# Substitutions in a nanobody against RaiA

The target is the ribosome-associated translation inhibitor RaiA from the Parcubacteria group.

Target sequence: MNIMISGKDFSLTPALKAFVEIKIQKLFHLAPSIQSAKVELDVDRNKHKGDIFRAEISVVMRGTALKAGDKSEHMQSAILRSIEKLSRRVTTLKEKNISSHKRQ

Starting nanobody, numbered sequentially along the chain: QVQLQESGGGLVQPGGSLRLSCAASGRLFGNNFMSWFRQAPGKEREFVAVALSGGGSTFYADSVQGRFTVSRDDAKNTVYLQMNSLKPEDTAVYYCAIVEFLSRGKIKDYWGQGTQVTVSS

In silico complex, binder last:
């Protein structure tokens, strides 16, 4: 299981990395065919709204790349919503593959 | 600066319960995670539970899900870990950690010194 986590324009901390890894591990449980995951965390400094945190999560599943992202004033919300979006896309791909196998 | 002090560790029988507390001295200015980690002898430190700020959600490692409950009291800058149905494999030093998200994308970690939990008959 390969999880790559990176932060743009800020340093990641052990506690934040651990939170992300736990949430990604639950996604791997949903779809064991996921080969790898890449998480990009970022901050956008906006003078009108203050800091806006962004999370983007990519997985490779059966040769297909799936991606989801979100933004929030709270990094935890950006991460959680991105994972929720990605989980729905993963589920959709799983259901599509099941239908293909039934065509035999 | 912010300093963390854990308490509530001890010796308990399998099936028993303990409640850990971790109080932060000083002021937290930004959004933060309050979390628990543990380290058993000869093993790497592992994540246990996290409570998000602002009345947010809690999350747990699979090994403790359903048995442990994390909570926080923001007025006291304190995080708690209620540990029920304890097993010998829960034996570890438990660490409190706070991740604070500050302006300009700065992130600070604060760590406690740890409290020993021993589950043995």
């Amino acid at each position: 299981m390969n999880i790559m986590i990176s932060g743009k324009d800020f340093s990641l901390t052990p506690a934040l990395k651990a939170f992300v890894e736990i949430k990604i591990q639950k996604l791997f449980h949903l779809a064991p065919s996921i080969q790898s995951a890449k998480v990009e965390l970022d901050v956008d400094r906006n003078k009108h709204k203050g800091d806006i945190f962004r999370a983007e999560i990519s997985v490779v599943m059966r040769g297909t790349a799936l991606k989801a992202g979100d933004k929030s004033e709270h990094m935890q919300s950006a991460i959680l919503r991105s994972i929720e979006k990605l989980s729905r896309r993963v589920t959709t791909l799983k259901e599509k593959n099941i239908s293909s196998h039934k065509r035999q | 600066q912010v300093q963390l002090q854990e308490s509530g560790g001890g010796l308990v029988q399998p099936g028993g319960s303990l409640r850990l507390s971790c109080a932060a001295s000083g002021r937290l200015f930004g959004n933060n995670f309050m979390s628990w980690f543990r380290q058993a002898p000869g093993k790497e430190r592992e994540f246990v539970a996290v409570a998000l700020s602002g009345g947010g959600s809690t999350f747990y490692a699979d090994s403790v899900q359903g048995r442990f409950t994390v909570s926080r009291d923001d007025a006291k800058n304190t995080v708690y870990l209620q540990m029920n149905s304890l097993k010998p494999e829960d034996t570890a030093v438990y660490y409190c950690a706070i991740v604070e998200f500050l302006s300009r994308g700065k992130i600070k970690d604060y760590w406690g010194q740890g409290t020993q939990v021993t589950v043995s008959s």

All structures and binding effects described here are inferred by computation, not observed in experiments.

## Val99Phe

Would ordering Val99Phe give me a better binder than I have now? No, it is predicted to be worse. Val99, in the binder's CDR3 loop, rests against target Ala15. With phenylalanine there, the nanobody cannot be placed reliably on the target. A large ring probably needs more room than this spot beside a helix offers. The starting design remains the parent sequence, on which each variant is built.

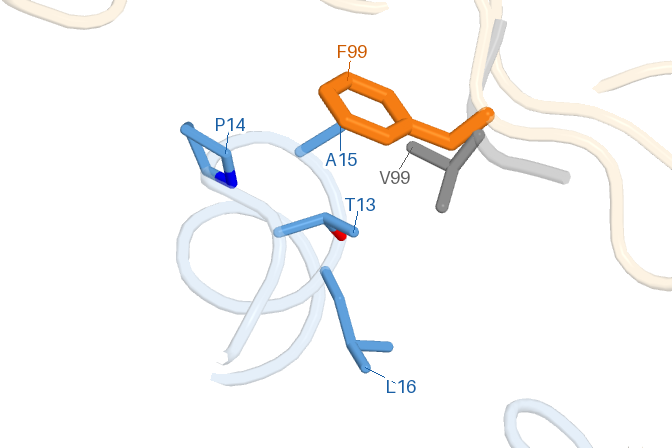
Val99Phe, with the old side chain in gray, the new one in orange, and target Thr13, Pro14, Ala15 and Leu16 in blue. In every panel, a dashed line is a polar contact in that particular model; the text counts only contacts that most of the models share.

## Asp109Leu

Is complex formation favoured or disfavoured by Asp109Leu? Disfavoured, in the prediction. Binder Asp109, in CDR3, lies against target Thr13 and hydrogen bonds to it. Leucine has a similar branched shape but no polar side-chain atoms, so losing that bond may explain why the variant finds no dependable binding position.

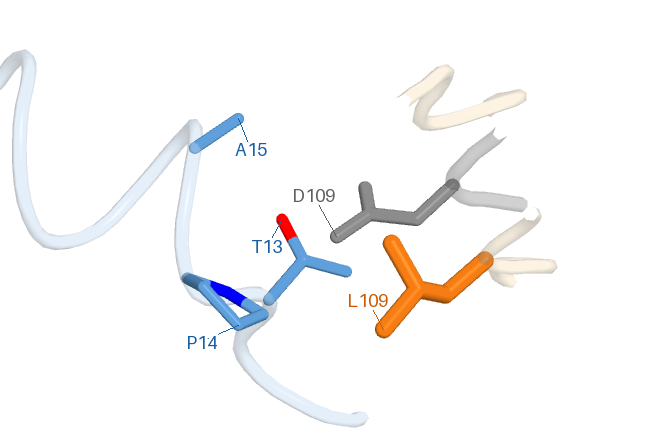
Asp109Leu beside target Thr13, Pro14 and Ala15.

## Phe59Tyr

How does Phe59Tyr affect the thermodynamic favourability of binding? It is computed to be about the same. Binder Phe59, in CDR2, meets target Phe19, Lys23 and Leu80, whereas tyrosine keeps only the Leu80 contact. The lost contacts carry no evident cost, perhaps because an aromatic ring still covers this largely nonpolar patch. The parent sequence keeps phenylalanine.

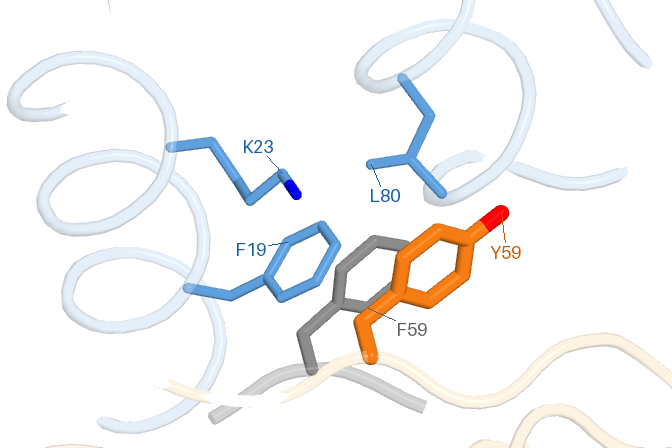
Phe59Tyr with target Phe19, Lys23 and Leu80.

## Asp109Tyr

Is Asp109Tyr harmful or helpful to the complex? The modelling finds it harmful. The aspartate that bonds to target Thr13 is gone, and no clear binding arrangement emerges. Tyrosine can hydrogen bond too, but its hydroxyl sits at the far end of a ring, probably too far out to serve the same partner.

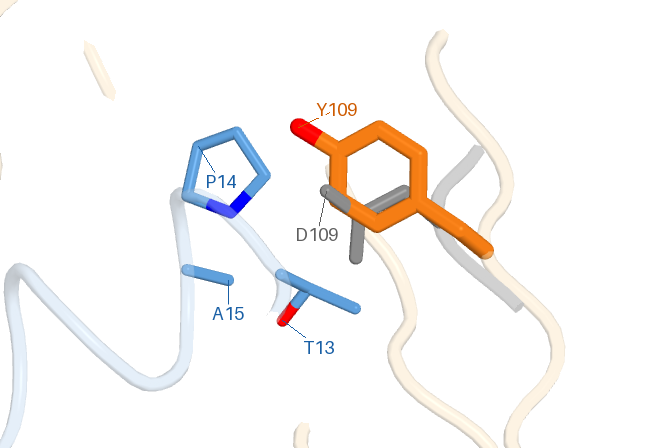
Asp109Tyr near target Thr13, Pro14 and Ala15.

## Asn31Ala

Would Asn31Ala give me a better binder? No, an equivalent one is expected. Binder Asn31, in CDR1, touches target His74 and hydrogen bonds both to it and to the backbone of target Glu73. Alanine makes no lasting contact. Those bonds may bring little net gain, as often happens when water can replace them. The substitution is not carried forward.

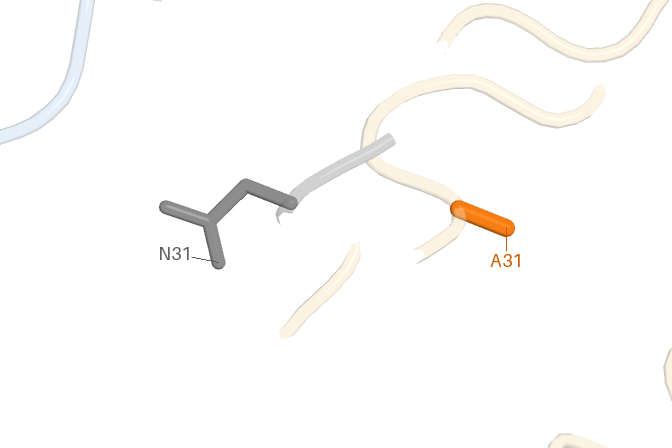
Asn31Ala, with the old binder overlaid on the new pose and no target residue close enough to draw.

## Ile107Met

Does Ile107Met favour or disfavour complex formation? It is predicted to disfavour it. Binder Ile107, in CDR3, nestles against target Phe10 and Thr13, while the methionine variant has no well-defined placement. Methionine is also hydrophobic, but it is longer and unbranched, which suggests that shape matters here.

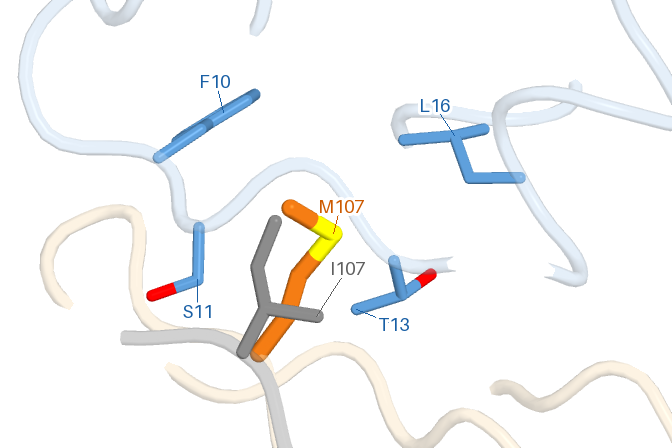
Ile107Met among target Phe10, Ser11, Thr13 and Leu16.

## Arg104Gln

What does Arg104Gln do to the favourability of binding? It leaves it essentially unaffected in the model. Arginine and glutamine at this CDR3 position both make hydrogen bonds involving backbone atoms with target Arg45 and Asp51. These links apparently do not need the positive charge. Arginine stays in the parent sequence.

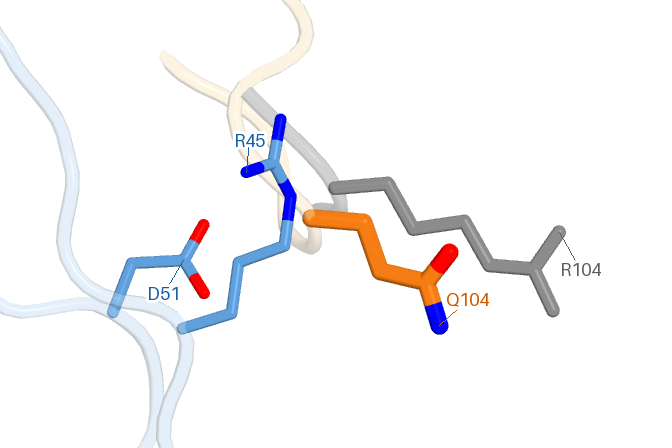
Arg104Gln beside target Arg45 and Asp51.

## Glu100Gln

Is Glu100Gln harmful or helpful to the complex? Neither; the computed effect is roughly neutral. This CDR3 residue has no persistent contact with the target as either glutamate or glutamine, so removing its charge plausibly changes little at the interface. The parent sequence is unchanged.

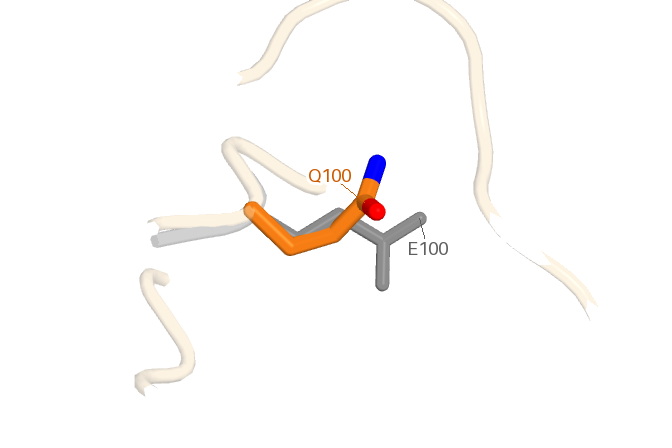
Glu100Gln, with no target residue near enough to show.

## Asp109Phe

Would ordering Asp109Phe get me a better binder? No, the prediction is for a worse one. A phenylalanine side chain cannot replace the hydrogen bond from binder Asp109 to target Thr13, and the variant's position on the target is uncertain. As with leucine, extra nonpolar surface seems a poor exchange for that bond.

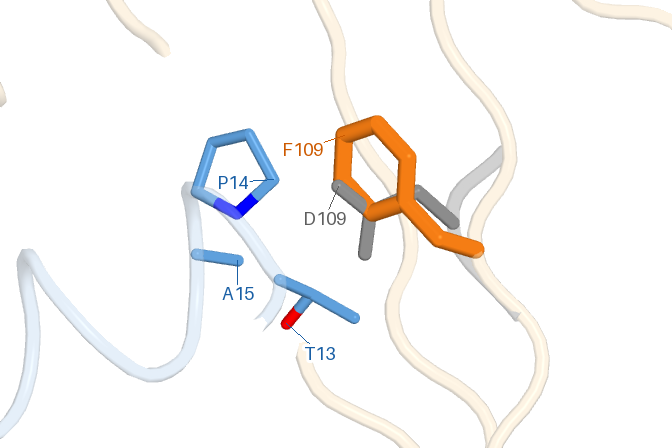
Asp109Phe with target Thr13, Pro14 and Ala15.

## Phe101Ile

Is complex formation favoured or disfavoured by Phe101Ile? Disfavoured, according to the model. Binder Phe101 reaches from CDR3 into a hydrophobic cluster of target Leu16, Phe53 and Met75. With isoleucine, no trustworthy complex appears. The smaller side chain probably cannot span these residues as a broad, flat ring does.

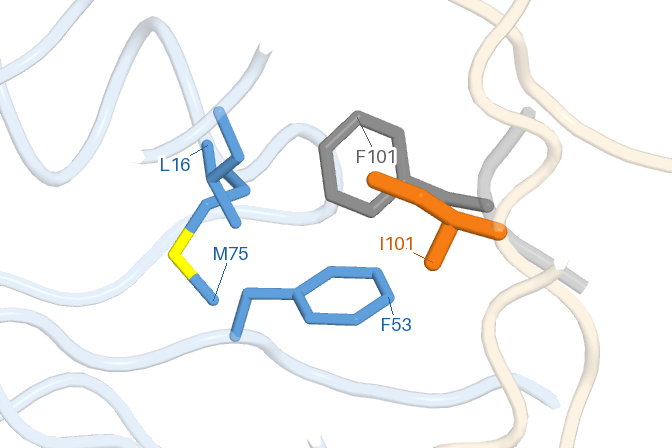
Phe101Ile among target Leu16, Phe53 and Met75.

## Val99Tyr

How is the thermodynamic favourability of binding affected by Val99Tyr? It is predicted to go down. Valine's compact contact with target Ala15 gives way to an unresolved binding arrangement. Tyrosine and phenylalanine fare alike here despite the added hydroxyl, which points to bulk as the likely problem.

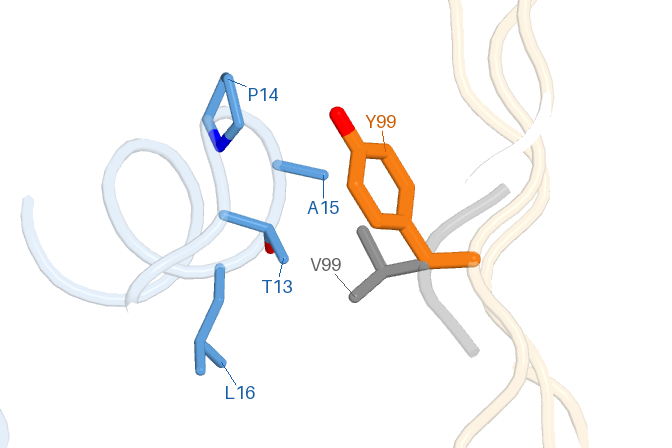
Val99Tyr beside target Thr13, Pro14, Ala15 and Leu16.

## Ile107Phe

Does Ile107Phe harm or help the complex? It harms the modelled complex. Isoleucine fits against target Phe10 and Thr13, but the variant does not settle convincingly on the target. Neighbouring aromatic rings can attract each other, yet this result and the methionine one suggest there is too little room for a longer side chain.

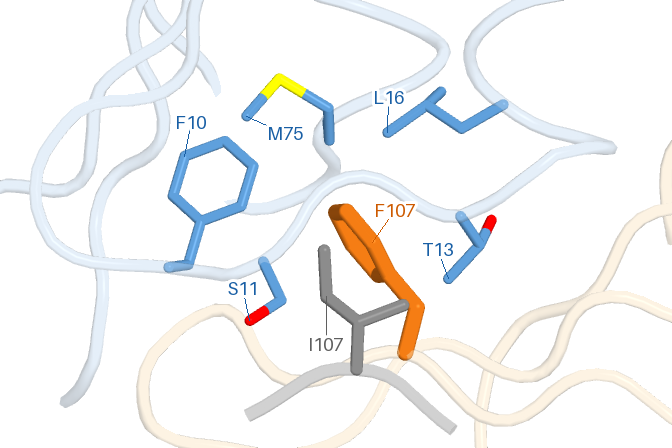
Ile107Phe with target Phe10, Ser11, Thr13, Leu16 and Met75.

## Phe59Lys

Would Phe59Lys give me a better binder than the parent sequence? No, a worse one is expected. The binder loses the ring that covers target Phe19, Lys23 and Leu80, and its placement becomes unreliable. Lysine offers less nonpolar surface and could bring a positive charge near target Lys23. Either might explain why it is tolerated less well than tyrosine.

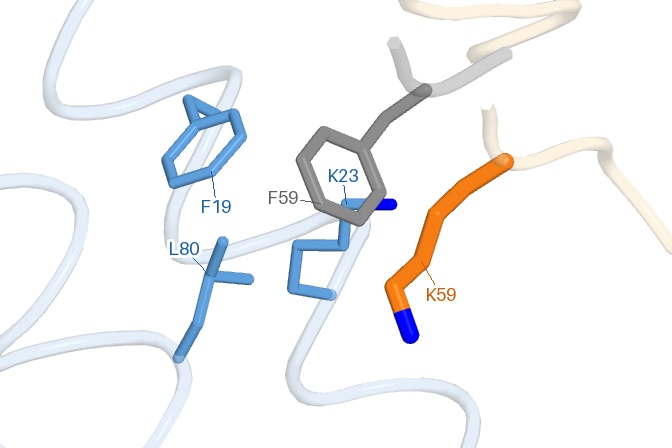
Phe59Lys near target Phe19, Lys23 and Leu80.

## Asp109His

Is formation of the complex favoured or disfavoured by Asp109His? It is computed to be disfavoured. Aspartate bonds to target Thr13, whereas the histidine complex is too uncertain for contacts to be assigned. Polarity alone seems insufficient, since histidine differs from aspartate in reach, shape and charge.

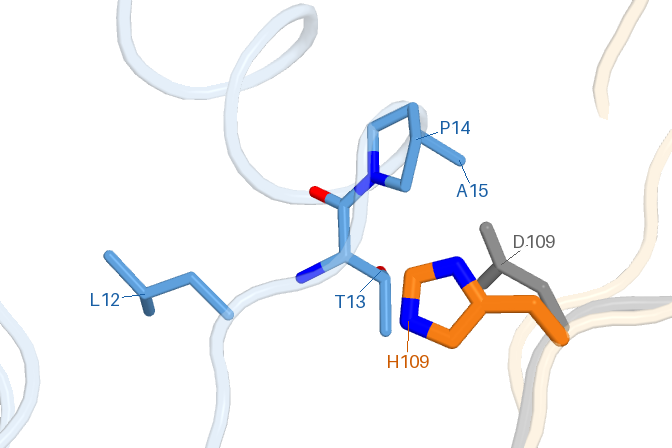
Asp109His, overlaid on the earlier design's pose, with target Leu12, Thr13, Pro14 and Ala15.

## Asp109Gly

What happens to the favourability of binding with Asp109Gly? It falls in the prediction. Glycine removes the side chain that engages target Thr13, leaving no dependable binding geometry. Because glycine cannot crowd anything, bulk alone does not explain the results at this position. Aspartate itself appears to contribute, although glycine may also loosen the loop.

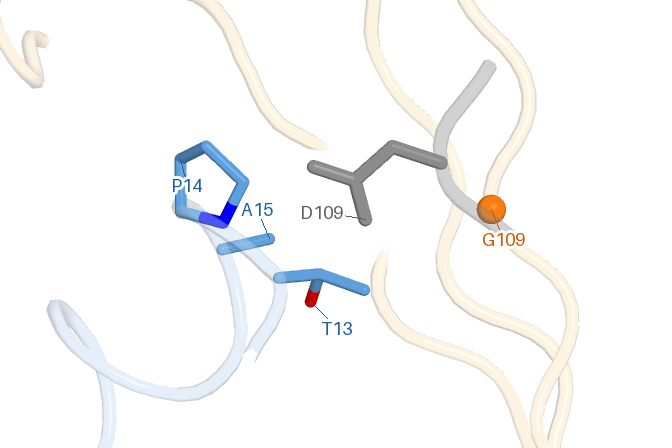
Asp109Gly beside target Thr13, Pro14 and Ala15.

## Ile107Val

Is Ile107Val harmful or helpful to the complex? Helpful, the model predicts. Valine, shorter by one carbon, keeps the contacts with target Phe10 and Thr13, reaches target Leu16, and adds a backbone hydrogen bond with target Ser11.

Elsewhere, binder Phe101 now meets target Phe10. In the binder's framework, Tyr60 gains a backbone hydrogen bond with target Lys26, and Asp62 bonds to target His29. Binder Gly105 loses its backbone bond with target Asp51. Trimming the side chain while keeping its branch may let the whole nanobody seat differently. This variant becomes the parent sequence.

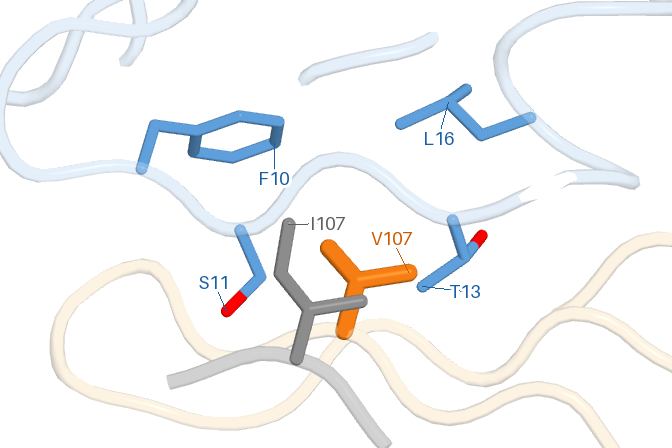
Ile107Val among target Phe10, Ser11, Thr13 and Leu16.

## Ser103Pro

Would adding Ser103Pro give me a better binder than I have now? Yes, it is predicted to be better. Serine and proline at this CDR3 position both merely graze target Asp51, so the contacts do not explain the gain. Proline restricts the backbone and may hold the loop nearer its bound shape. It joins Val107 in the parent sequence.

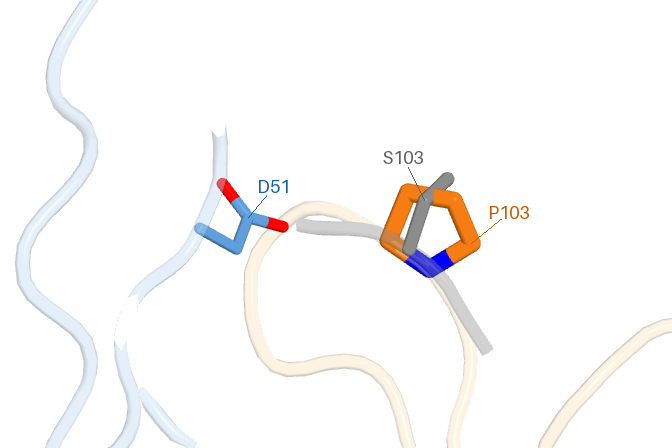
Ser103Pro near target Asp51.

## Val99Thr

Is complex formation favoured or disfavoured by Val99Thr? Strongly favoured, in the prediction, and the substitution is kept. In the parent sequence, binder Val99 presses against target Ala15 and Leu16. Threonine only brushes these residues and target Thr13. Meanwhile, binder Asn32 gains a backbone hydrogen bond with target Gln76, and binder Phe33 recovers the contact with target Leu16 seen in the starting design.

Threonine keeps valine's compact shape but exchanges a methyl group for a hydroxyl. That may suit the partly polar surroundings near target Thr13 and let CDR1 settle closer, though the local contacts do not account for so large a gain.

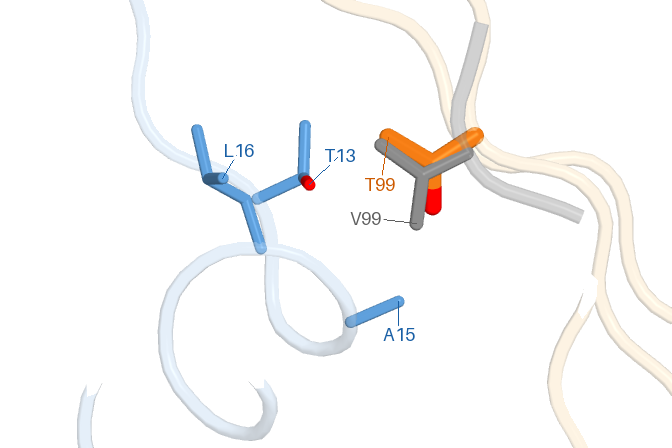
Val99Thr beside target Thr13, Ala15 and Leu16.

## The resulting design

The best design overall is Val99Thr/Ser103Pro/Ile107Val. It is predicted to bind far better than the starting nanobody, and its interface is modelled with confidence.

Final sequence: QVQLQESGGGLVQPGGSLRLSCAASGRLFGNNFMSWFRQAPGKEREFVAVALSGGGSTFYADSVQGRFTVSRDDAKNTVYLQMNSLKPEDTAVYYCAITEFLPRGKVKDYWGQGTQVTVSS

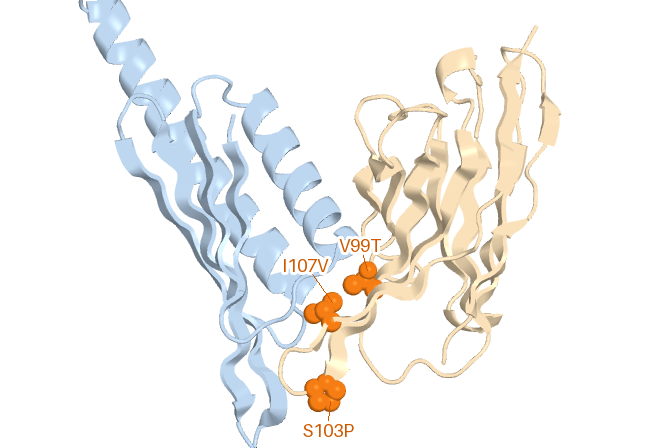
The whole final complex, with the target in pale blue, the binder in pale orange and the substituted side chains as orange spheres.

## What RaiA wants from a binder

The predictions favour aromatic cover for the target's hydrophobic surface. In the final complex, binder Phe101 meets target Phe10, Leu16, Met75 and Gln76, while binder Phe59 covers target Phe19, Lys23 and Leu80. Tyrosine is tolerated at 59. Binder Phe33, Phe37, Phe47, Val50 and Leu52 also lie against the target's helices, although no variant tests them.

Around target residues 10 to 16, the predictions favour compact binder side chains: threonine at 99, valine at 107, and aspartate at 109, which hydrogen bonds to target Thr13 and the backbone of target Ala15. Proline is preferred to serine at binder position 103, possibly for loop shape. Binder positions 31, 100 and 104 each tolerate the one substitution tried in the starting design.

The predictions argue against rings at binder position 99, long or bulky side chains at 107, isoleucine at 101, lysine at 59, and every tested replacement of Asp109. They favour keeping the aromatic contacts and that aspartate, while making small adjustments to size, polarity and flexibility within CDR3.